# Side-chain requirements of a minibinder for a Paenibacillus acyl carrier protein

Target, the Paenibacillus acyl carrier protein: MLLMDVKKELGEVLSNGLASTQIQEELHDDTSLLRDIGLDSVQLIELVVAIEQRFGVAVFDDDLSPDLFDKYDRLCNYILNKVNAR

Starting minibinder, 91 residues: SSKEEIEKAKEWARRKEQELMILFLLEFRRYLKEKREKGEGEDSEEETEEWLEGKHKQYDELMEKLKKEFEEAIEEAEEGGGGDEEEEEED

Backbone model:
Amino acid sequence: MLLMDVKKELGEVLSNGLASTQIQEELHDDTSLLRDIGLDSVQLIELVVAIEQRFGVAVFDDDLSPDLFDKYDRLCNYILNKVNAR
Amino acid sequence: SSKEEIEKAKEWARRKEQELMILFLLEFRRYLKEKREKGEGEDSEEETEEWLEGKHKQYDELMEKLKKEFEEAIEEAEEGGGGDEEEEEED
């Protein structure tokens, strides 16, 4: 799986269930999910659940910090690394 | 300067809000894990929704305390650096 595939799939997760359907046009590598997209606490829970389900990965509690969601590229690389380590 | 102190307080508050969001996420994940370990994972969505609602209220209270602390930090920064403005207004 390529990084571009992760970015596309995660963008669909965000646009289809968590925020507006046009959010993919606003997603770039430096976009903060907490500050720029403005996910609330429930949406953040739903996002992590969707990541584990959509990508078939386990997100570790120790990896969860505000910094993980502060840049879209960082979150996508985290997911890619988990997918590749399966 | 008071301007720098205000910006530091804003950054502090933003980080704390994000940390509270992460804590809420981690508590939910711990709740689900404990529920599965007890064999209660087949319970209704109603029980989980009640837990979330109660926990969300607790985090809302913490957010209100954070907002109060932020407002106090701003007031202290304005008094420490803004005392000149108050002195100028006193005739």
């Amino acid at each position: 799986m390529l990084l571009m595939d992760v970015k596309k799939e995660l963008g669909e997760v965000l646009s289809n269930g968590l925020a507006s359907t046009q959010i993919q046009e606003e997603l770039h590598d430096d976009t903060s999910l907490l500050r720029d997209i403005g996910l609330d606490s429930v949406q953040l829970i739903e996002l992590v659940v969707a990541i584990e389900q959509r990508f078939g990965v386990a997100v570790f509690d120790d990896d969860l910090s505000p910094d993980l969601f502060d840049k879209y590229d960082r979150l996508c690389n985290y997911i890619l690394n988990k997918v590749n380590a399966r | 300067s008071s301007k720098e102190e205000i910006e530091k307080a804003k950054e502090w508050a933003r980080r704390k809000e994000q940390e509270l969001m992460i804590l809420f996420l981690l508590e939910f994940r711990r709740y689900l894990k404990e529920k599965r370990e007890k064999g209660e994972g087949e319970d209704s969505e109603e029980e989980t929704e009640e837990w979330l609602e109660g926990k969300h209220k607790q985090y809302d209270e913490l957010m209100e305390k954070l907002k109060k602390e932020f407002e106090e930090a701003i007031e202290e920064a304005e008094e420490g650096g803004g005392g000149d403005e108050e002195e100028e207004e006193e005739d």

The binder's first helix lay across a hydrophobic patch formed by target Leu44, Ile45, Val48, Leu64, Pro66 and Phe69, bordered by the target's acidic Glu52, Asp61 and Asp67. All structures and binding effects described here were computed, not measured. Each step modified the parent sequence, the best design up to that point. Residues belong to the binder unless assigned to the target.

## The hydrophobic patch and its acidic border

The first step was F24Q+L52E. Phe24 had rested against target Ser41 and Ile45, and Leu52 had grazed the latter. The pair was predicted to destabilize the complex. Gln24 hydrogen-bonded to target Ser41, but neither new residue reached target Ile45, suggesting that a polar contact could not repay the lost hydrophobic cover.

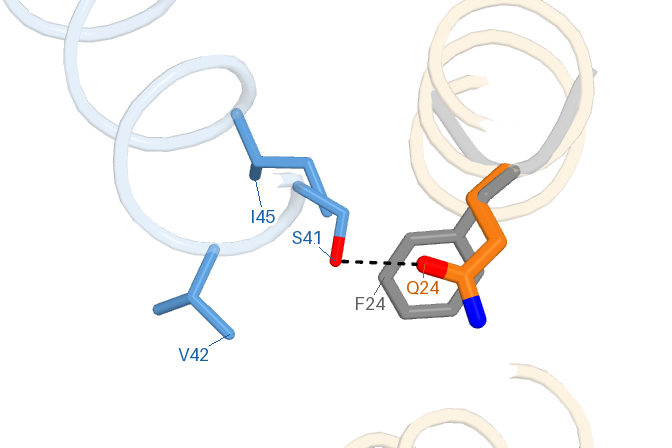
F24Q beside target Ser41, Val42 and Ile45, with the old side chain gray, the new one orange and target residues blue. Throughout, dashed lines are the polar contacts of just the one model drawn; the discussion ignores those that don't recur across predictions.

In R14D+M21L+Q58E, Met21 had contacted target Asp40 and Leu44, Arg14 had brushed target Arg35, and Gln58 had no lasting partner. Predicted binding was essentially unchanged, and the parent sequence was kept. Leu21 exchanged target Leu44 for Ser41, apparently an even trade.

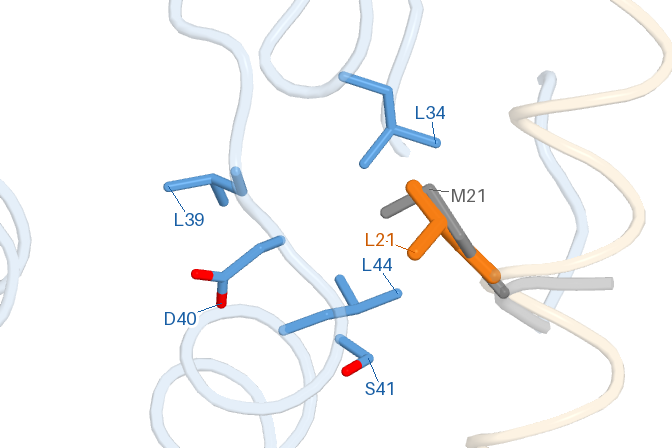
M21L among target Asp40, Ser41 and Leu44.

Q18M+K33R altered Gln18, which lay against target Leu34 and Pro66, and Lys33, which formed a salt bridge with target Asp61. The variant was expected to bind about equally well and was not adopted. Both replacements kept the same partners, which probably explains the tie.

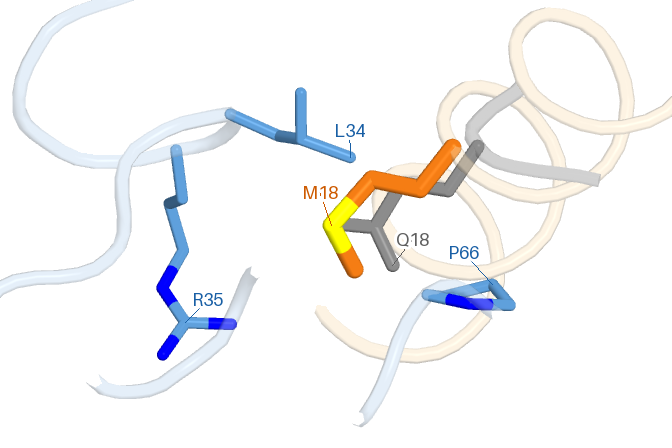
Q18M near target Leu34, Arg35 and Pro66.

M21Q+F28T+R36A replaced Met21, on target Asp40 and Leu44, Phe28, on target Ile45, and the non-contacting Arg36. A weaker binder was predicted. Gln21 shifted to target Leu34, while Thr28 still met target Ile45. Either polar replacement may have covered the patch less effectively.

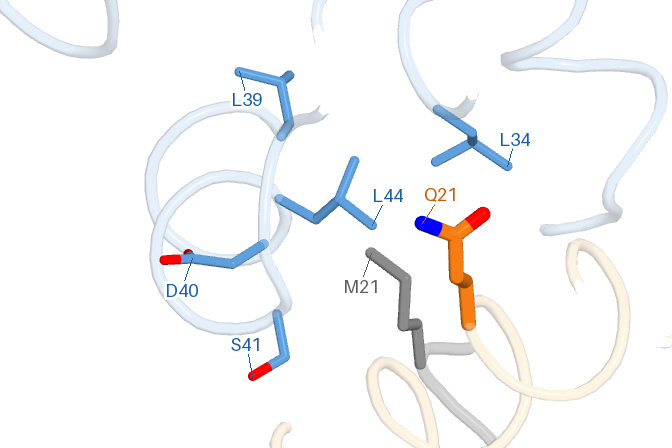
M21Q with target Leu34, Asp40 and Leu44.

Next came E19L+R29S+L52M. Arg29 had formed salt bridges with target Glu52 and Asp61, hydrogen-bonded to the backbone of target Val59 and leaned on target Leu64. Glu19 and Leu52 had only skimmed target Pro66 and Ile45, respectively. The substitutions were predicted to destabilize the complex severely. No reliable binding geometry emerged, plausibly because serine has neither arginine's charge nor its reach.

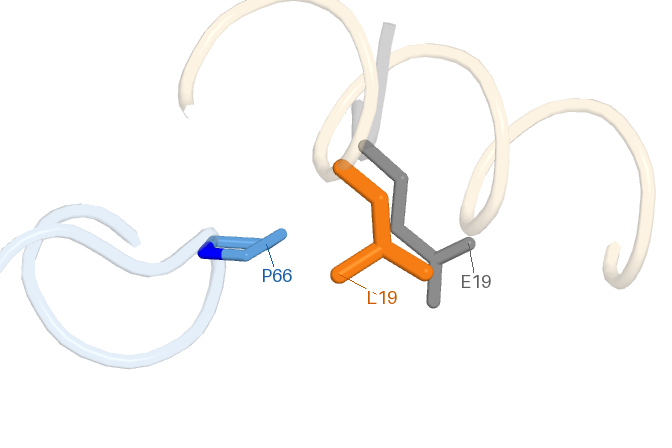
E19L beside target Pro66, with the variant overlaid on the earlier design's pose.

R14D+I22V changed Arg14, at the fringe of target Arg35, and shortened Ile22, which sat against target Leu64, Ser65, Pro66 and Phe69. Modelled stability hardly moved, and the parent sequence stayed. Val22 lost target Phe69 and Met21 lost target Leu44, so these contacts seemed dispensable here.

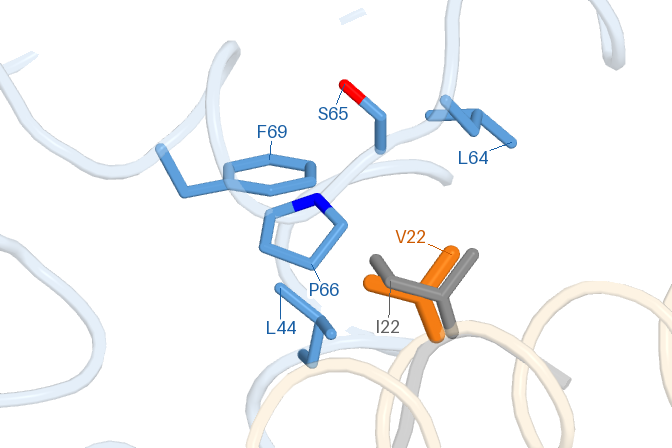
I22V among target Leu64, Ser65, Pro66 and Phe69.

R15K+F28M+R29N altered the Arg29 network, the Phe28 contact with target Ile45, and Arg15, which had touched target Pro66 and paired with target Asp67. The result was expected to be a weaker binder. Met28 met target Ser41 and Ile45, Asn29 hydrogen-bonded to target Val59 and Asp61, and Arg30 paired with that aspartate. However, the salt bridges from positions 15, 29 and 33 disappeared, a likely source of the penalty.

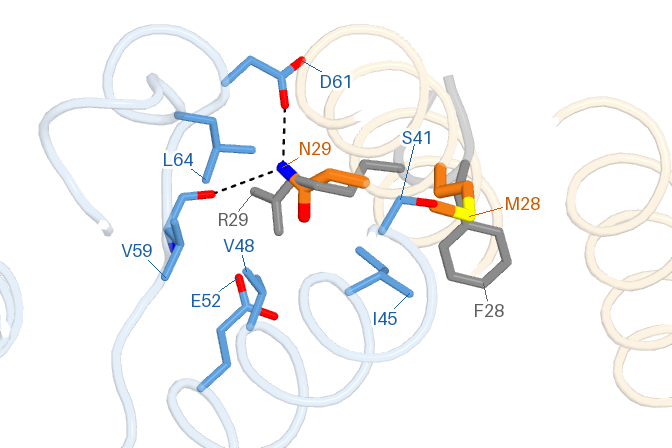
R29N and F28M with target Ile45, Glu52, Val59 and Asp61.

M21L+S44A+G54K revisited Met21, on target Asp40 and Leu44, along with two non-contacting positions in the second helix. The prediction was neutral, and the substitutions were dropped. Leu21 touched only target Ser41, to which His56 gained a hydrogen bond, perhaps offsetting the lost packing.

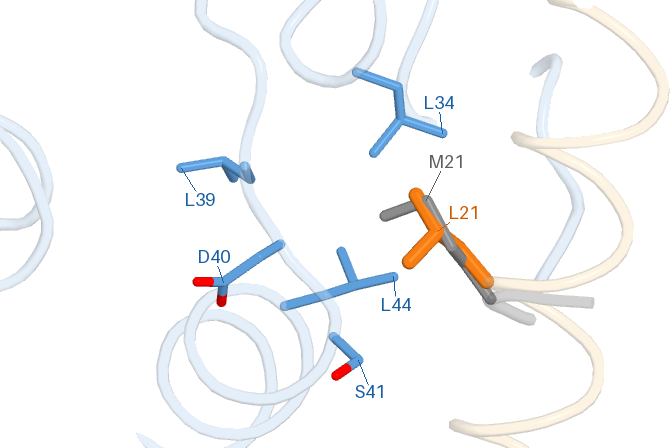
M21L beside target Asp40, Ser41 and Leu44.

R14N+F24I+R29I replaced the peripheral Arg14, Phe24 on target Ser41 and Ile45, and Arg29 between target Glu52 and Asp61. A far weaker binder was predicted, and it could not be placed with confidence. Isoleucine cannot pair with carboxylates, making position 29 a likely contributor, although its effect was not isolated.

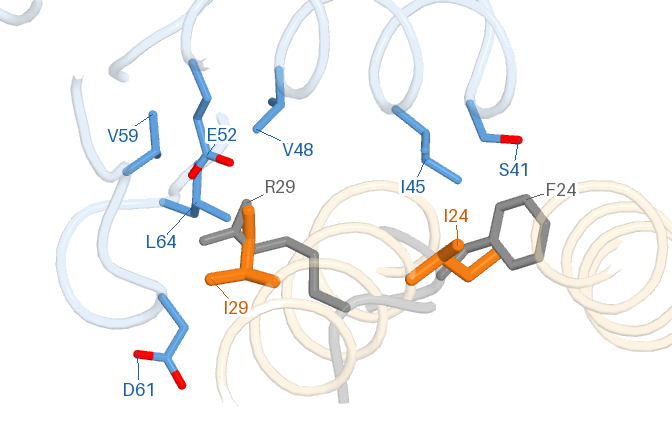
R29I and F24I with target Ser41, Ile45, Glu52 and Asp61.

In E19A+I22L, Glu19 had grazed target Pro66, while Ile22 had nestled among target Leu64, Ser65, Pro66 and Phe69. The pair was predicted to destabilize the complex greatly, leaving no dependable contacts to explain why. Since valine had been tolerated, position 22 may prefer a β-branched shape, but losing Glu19 could also have mattered.

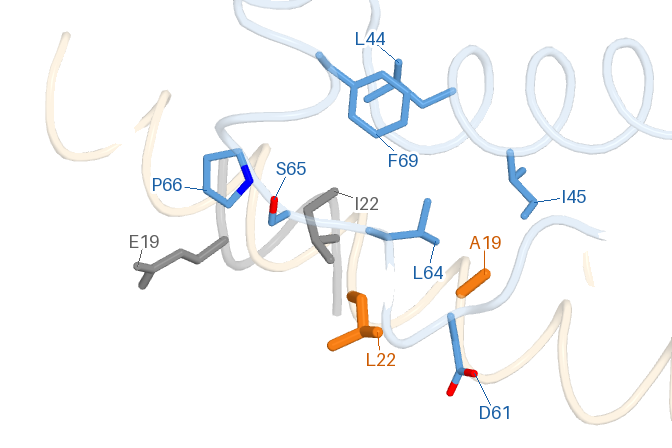
I22L and E19A near target Leu64, Pro66 and Phe69.

R15M+M21F+L26I changed the partners of target Pro66 and Asp67 (Arg15), target Asp40 and Leu44 (Met21), and target Asp61 and Leu64 (Leu26). Computed stability fell sharply, and the binding mode became uncertain. A lost salt bridge, aromatic bulk or altered branching could each have contributed.

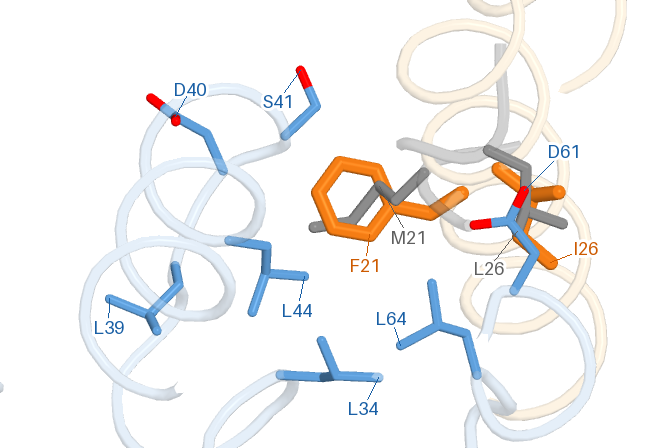
M21F and L26I with target Asp40, Leu44, Asp61 and Leu64.

M21E+F24H+K33E replaced Met21 beside target Asp40, Phe24 over target Ile45, and Lys33 opposite target Asp61. This variant was expected to be a much weaker binder and found no well-defined placement. Both new glutamates would have faced aspartates, so repulsion is a reasonable explanation.

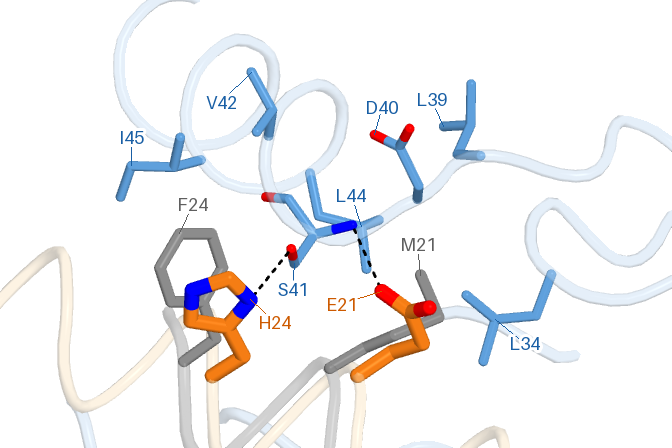
M21E and F24H near target Asp40, Ser41, Leu44 and Ile45.

M21N+I22V+K33E changed Met21 and Ile22 on the hydrophobic patch, together with the lysine paired with target Asp61. Strong destabilization was predicted, again without a trustworthy geometry. Because Val22 had been tolerated earlier, suspicion fell on the polar Asn21 and the charge reversal.

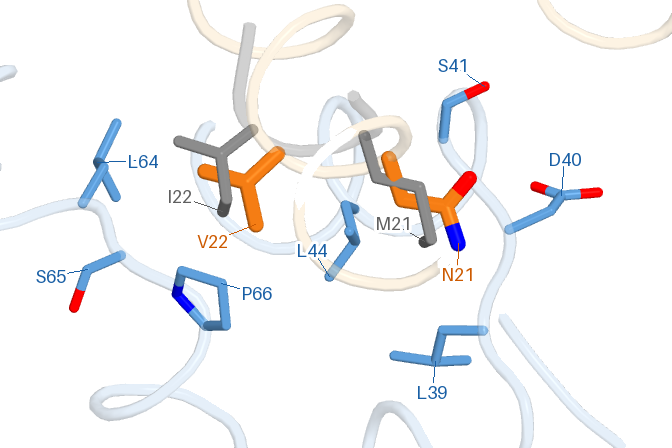
I22V and M21N with target Asp40, Leu44, Leu64 and Pro66.

## The second helix

L52F+H56L replaced Leu52, in marginal contact with target Ile45, and His56, which had no steady partner. The pair was predicted to stabilize the complex and entered the parent sequence. Phe52 packed against target Val42 and Ile45, and Leu56 lightly touched that valine. Together they probably extended the buried hydrophobic surface.

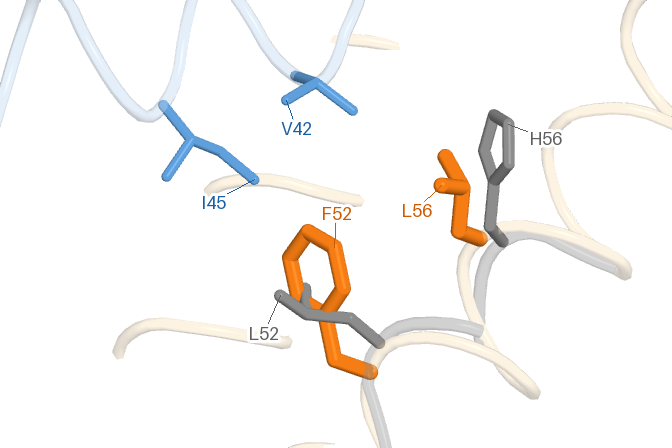
L52F and H56L beside target Val42 and Ile45.

## The target loop around Leu34 and Arg35

A13G+R14Y+Q18A was made on this new parent sequence. Ala13 had no partner, Arg14 lay against the like-charged target Arg35, and Gln18 touched target Leu34 and Pro66. The variant was expected to be a stronger binder, and all three substitutions were carried forward. Tyr14 hydrogen-bonded to target Ser32 and Asp70 and rested on target Leu34 and Arg35. Ala18 kept target Pro66, and Glu11 gained a salt bridge with target Arg35. As the Asp14 variants had been neutral, tyrosine's added contacts seem a likelier cause than charge removal alone.

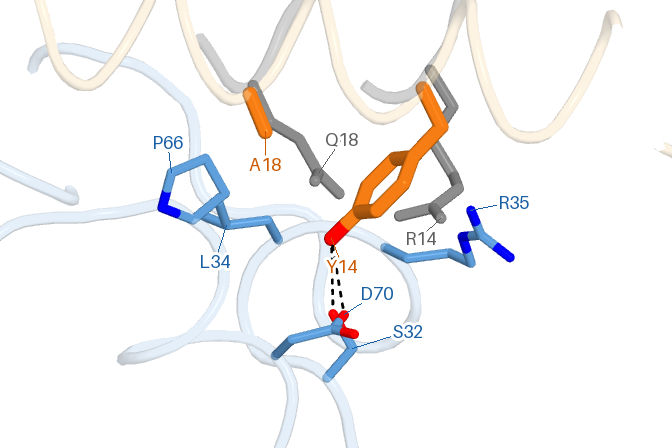
R14Y and Q18A with target Ser32, Leu34, Arg35, Pro66 and Asp70.

Y14N+M21L+L23E exchanged that loop-bound tyrosine, Met21 on target Asp40 and Leu44, and the non-contacting Leu23. The combination was predicted to destabilize the complex and was discarded. Asn14 retained only target Arg35, and Leu21 touched only target Ser41. The Glu11 salt bridge and the Leu56 contact with target Val42 also vanished. Given the earlier tolerance of Leu21, losing the tyrosine probably mattered most.

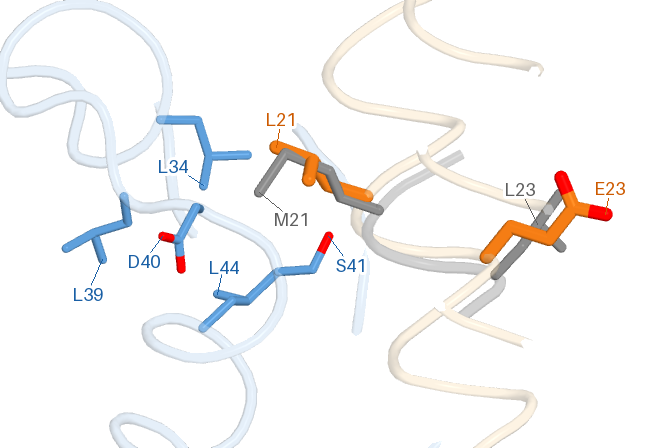
M21L and L23E with target Asp40, Ser41 and Leu44.

## The interface as a whole

The best design carried A13G+R14Y+Q18A+L52F+H56L. It was expected to be a far stronger binder than the starting design, and its interface was modelled with confidence.

Final sequence: SSKEEIEKAKEWGYRKEAELMILFLLEFRRYLKEKREKGEGEDSEEETEEWFEGKLKQYDELMEKLKKEFEEAIEEAEEGGGGDEEEEEED

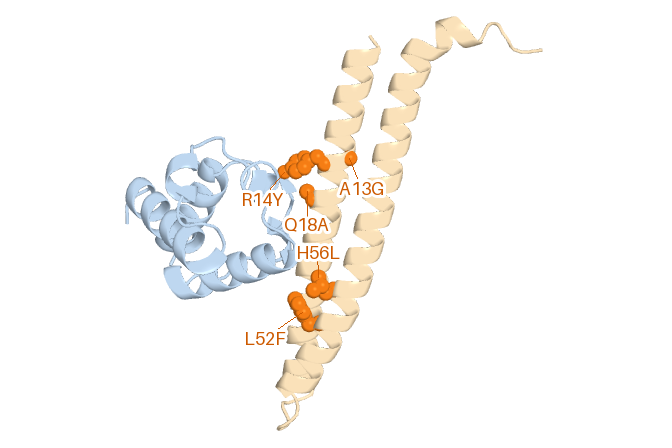
The final complex, with the target pale blue, the binder pale orange and side chains that differ from the start as orange spheres.

The predictions favor a hydrophobic face of Met21, Ile22, Phe24, Leu25, Leu26 and Phe28, with leucine tolerated at 21 and valine at 22 (Leu25 was never varied). Around it, they favor arginine at 15 and 29 and lysine or arginine at 33, facing the target's acidic border. The preferred extensions are Phe52 with Leu56 over target Val42, and Tyr14, accompanied by Gly13 and Ala18, against the target's Arg35 loop.

Because substitutions came in groups, individual penalties remain inferences. The predictions nevertheless argue against polar residues at 21, 24 and 28, replacing Arg15 or Arg29, an acidic residue at 33, and Leu22 combined with Ala19.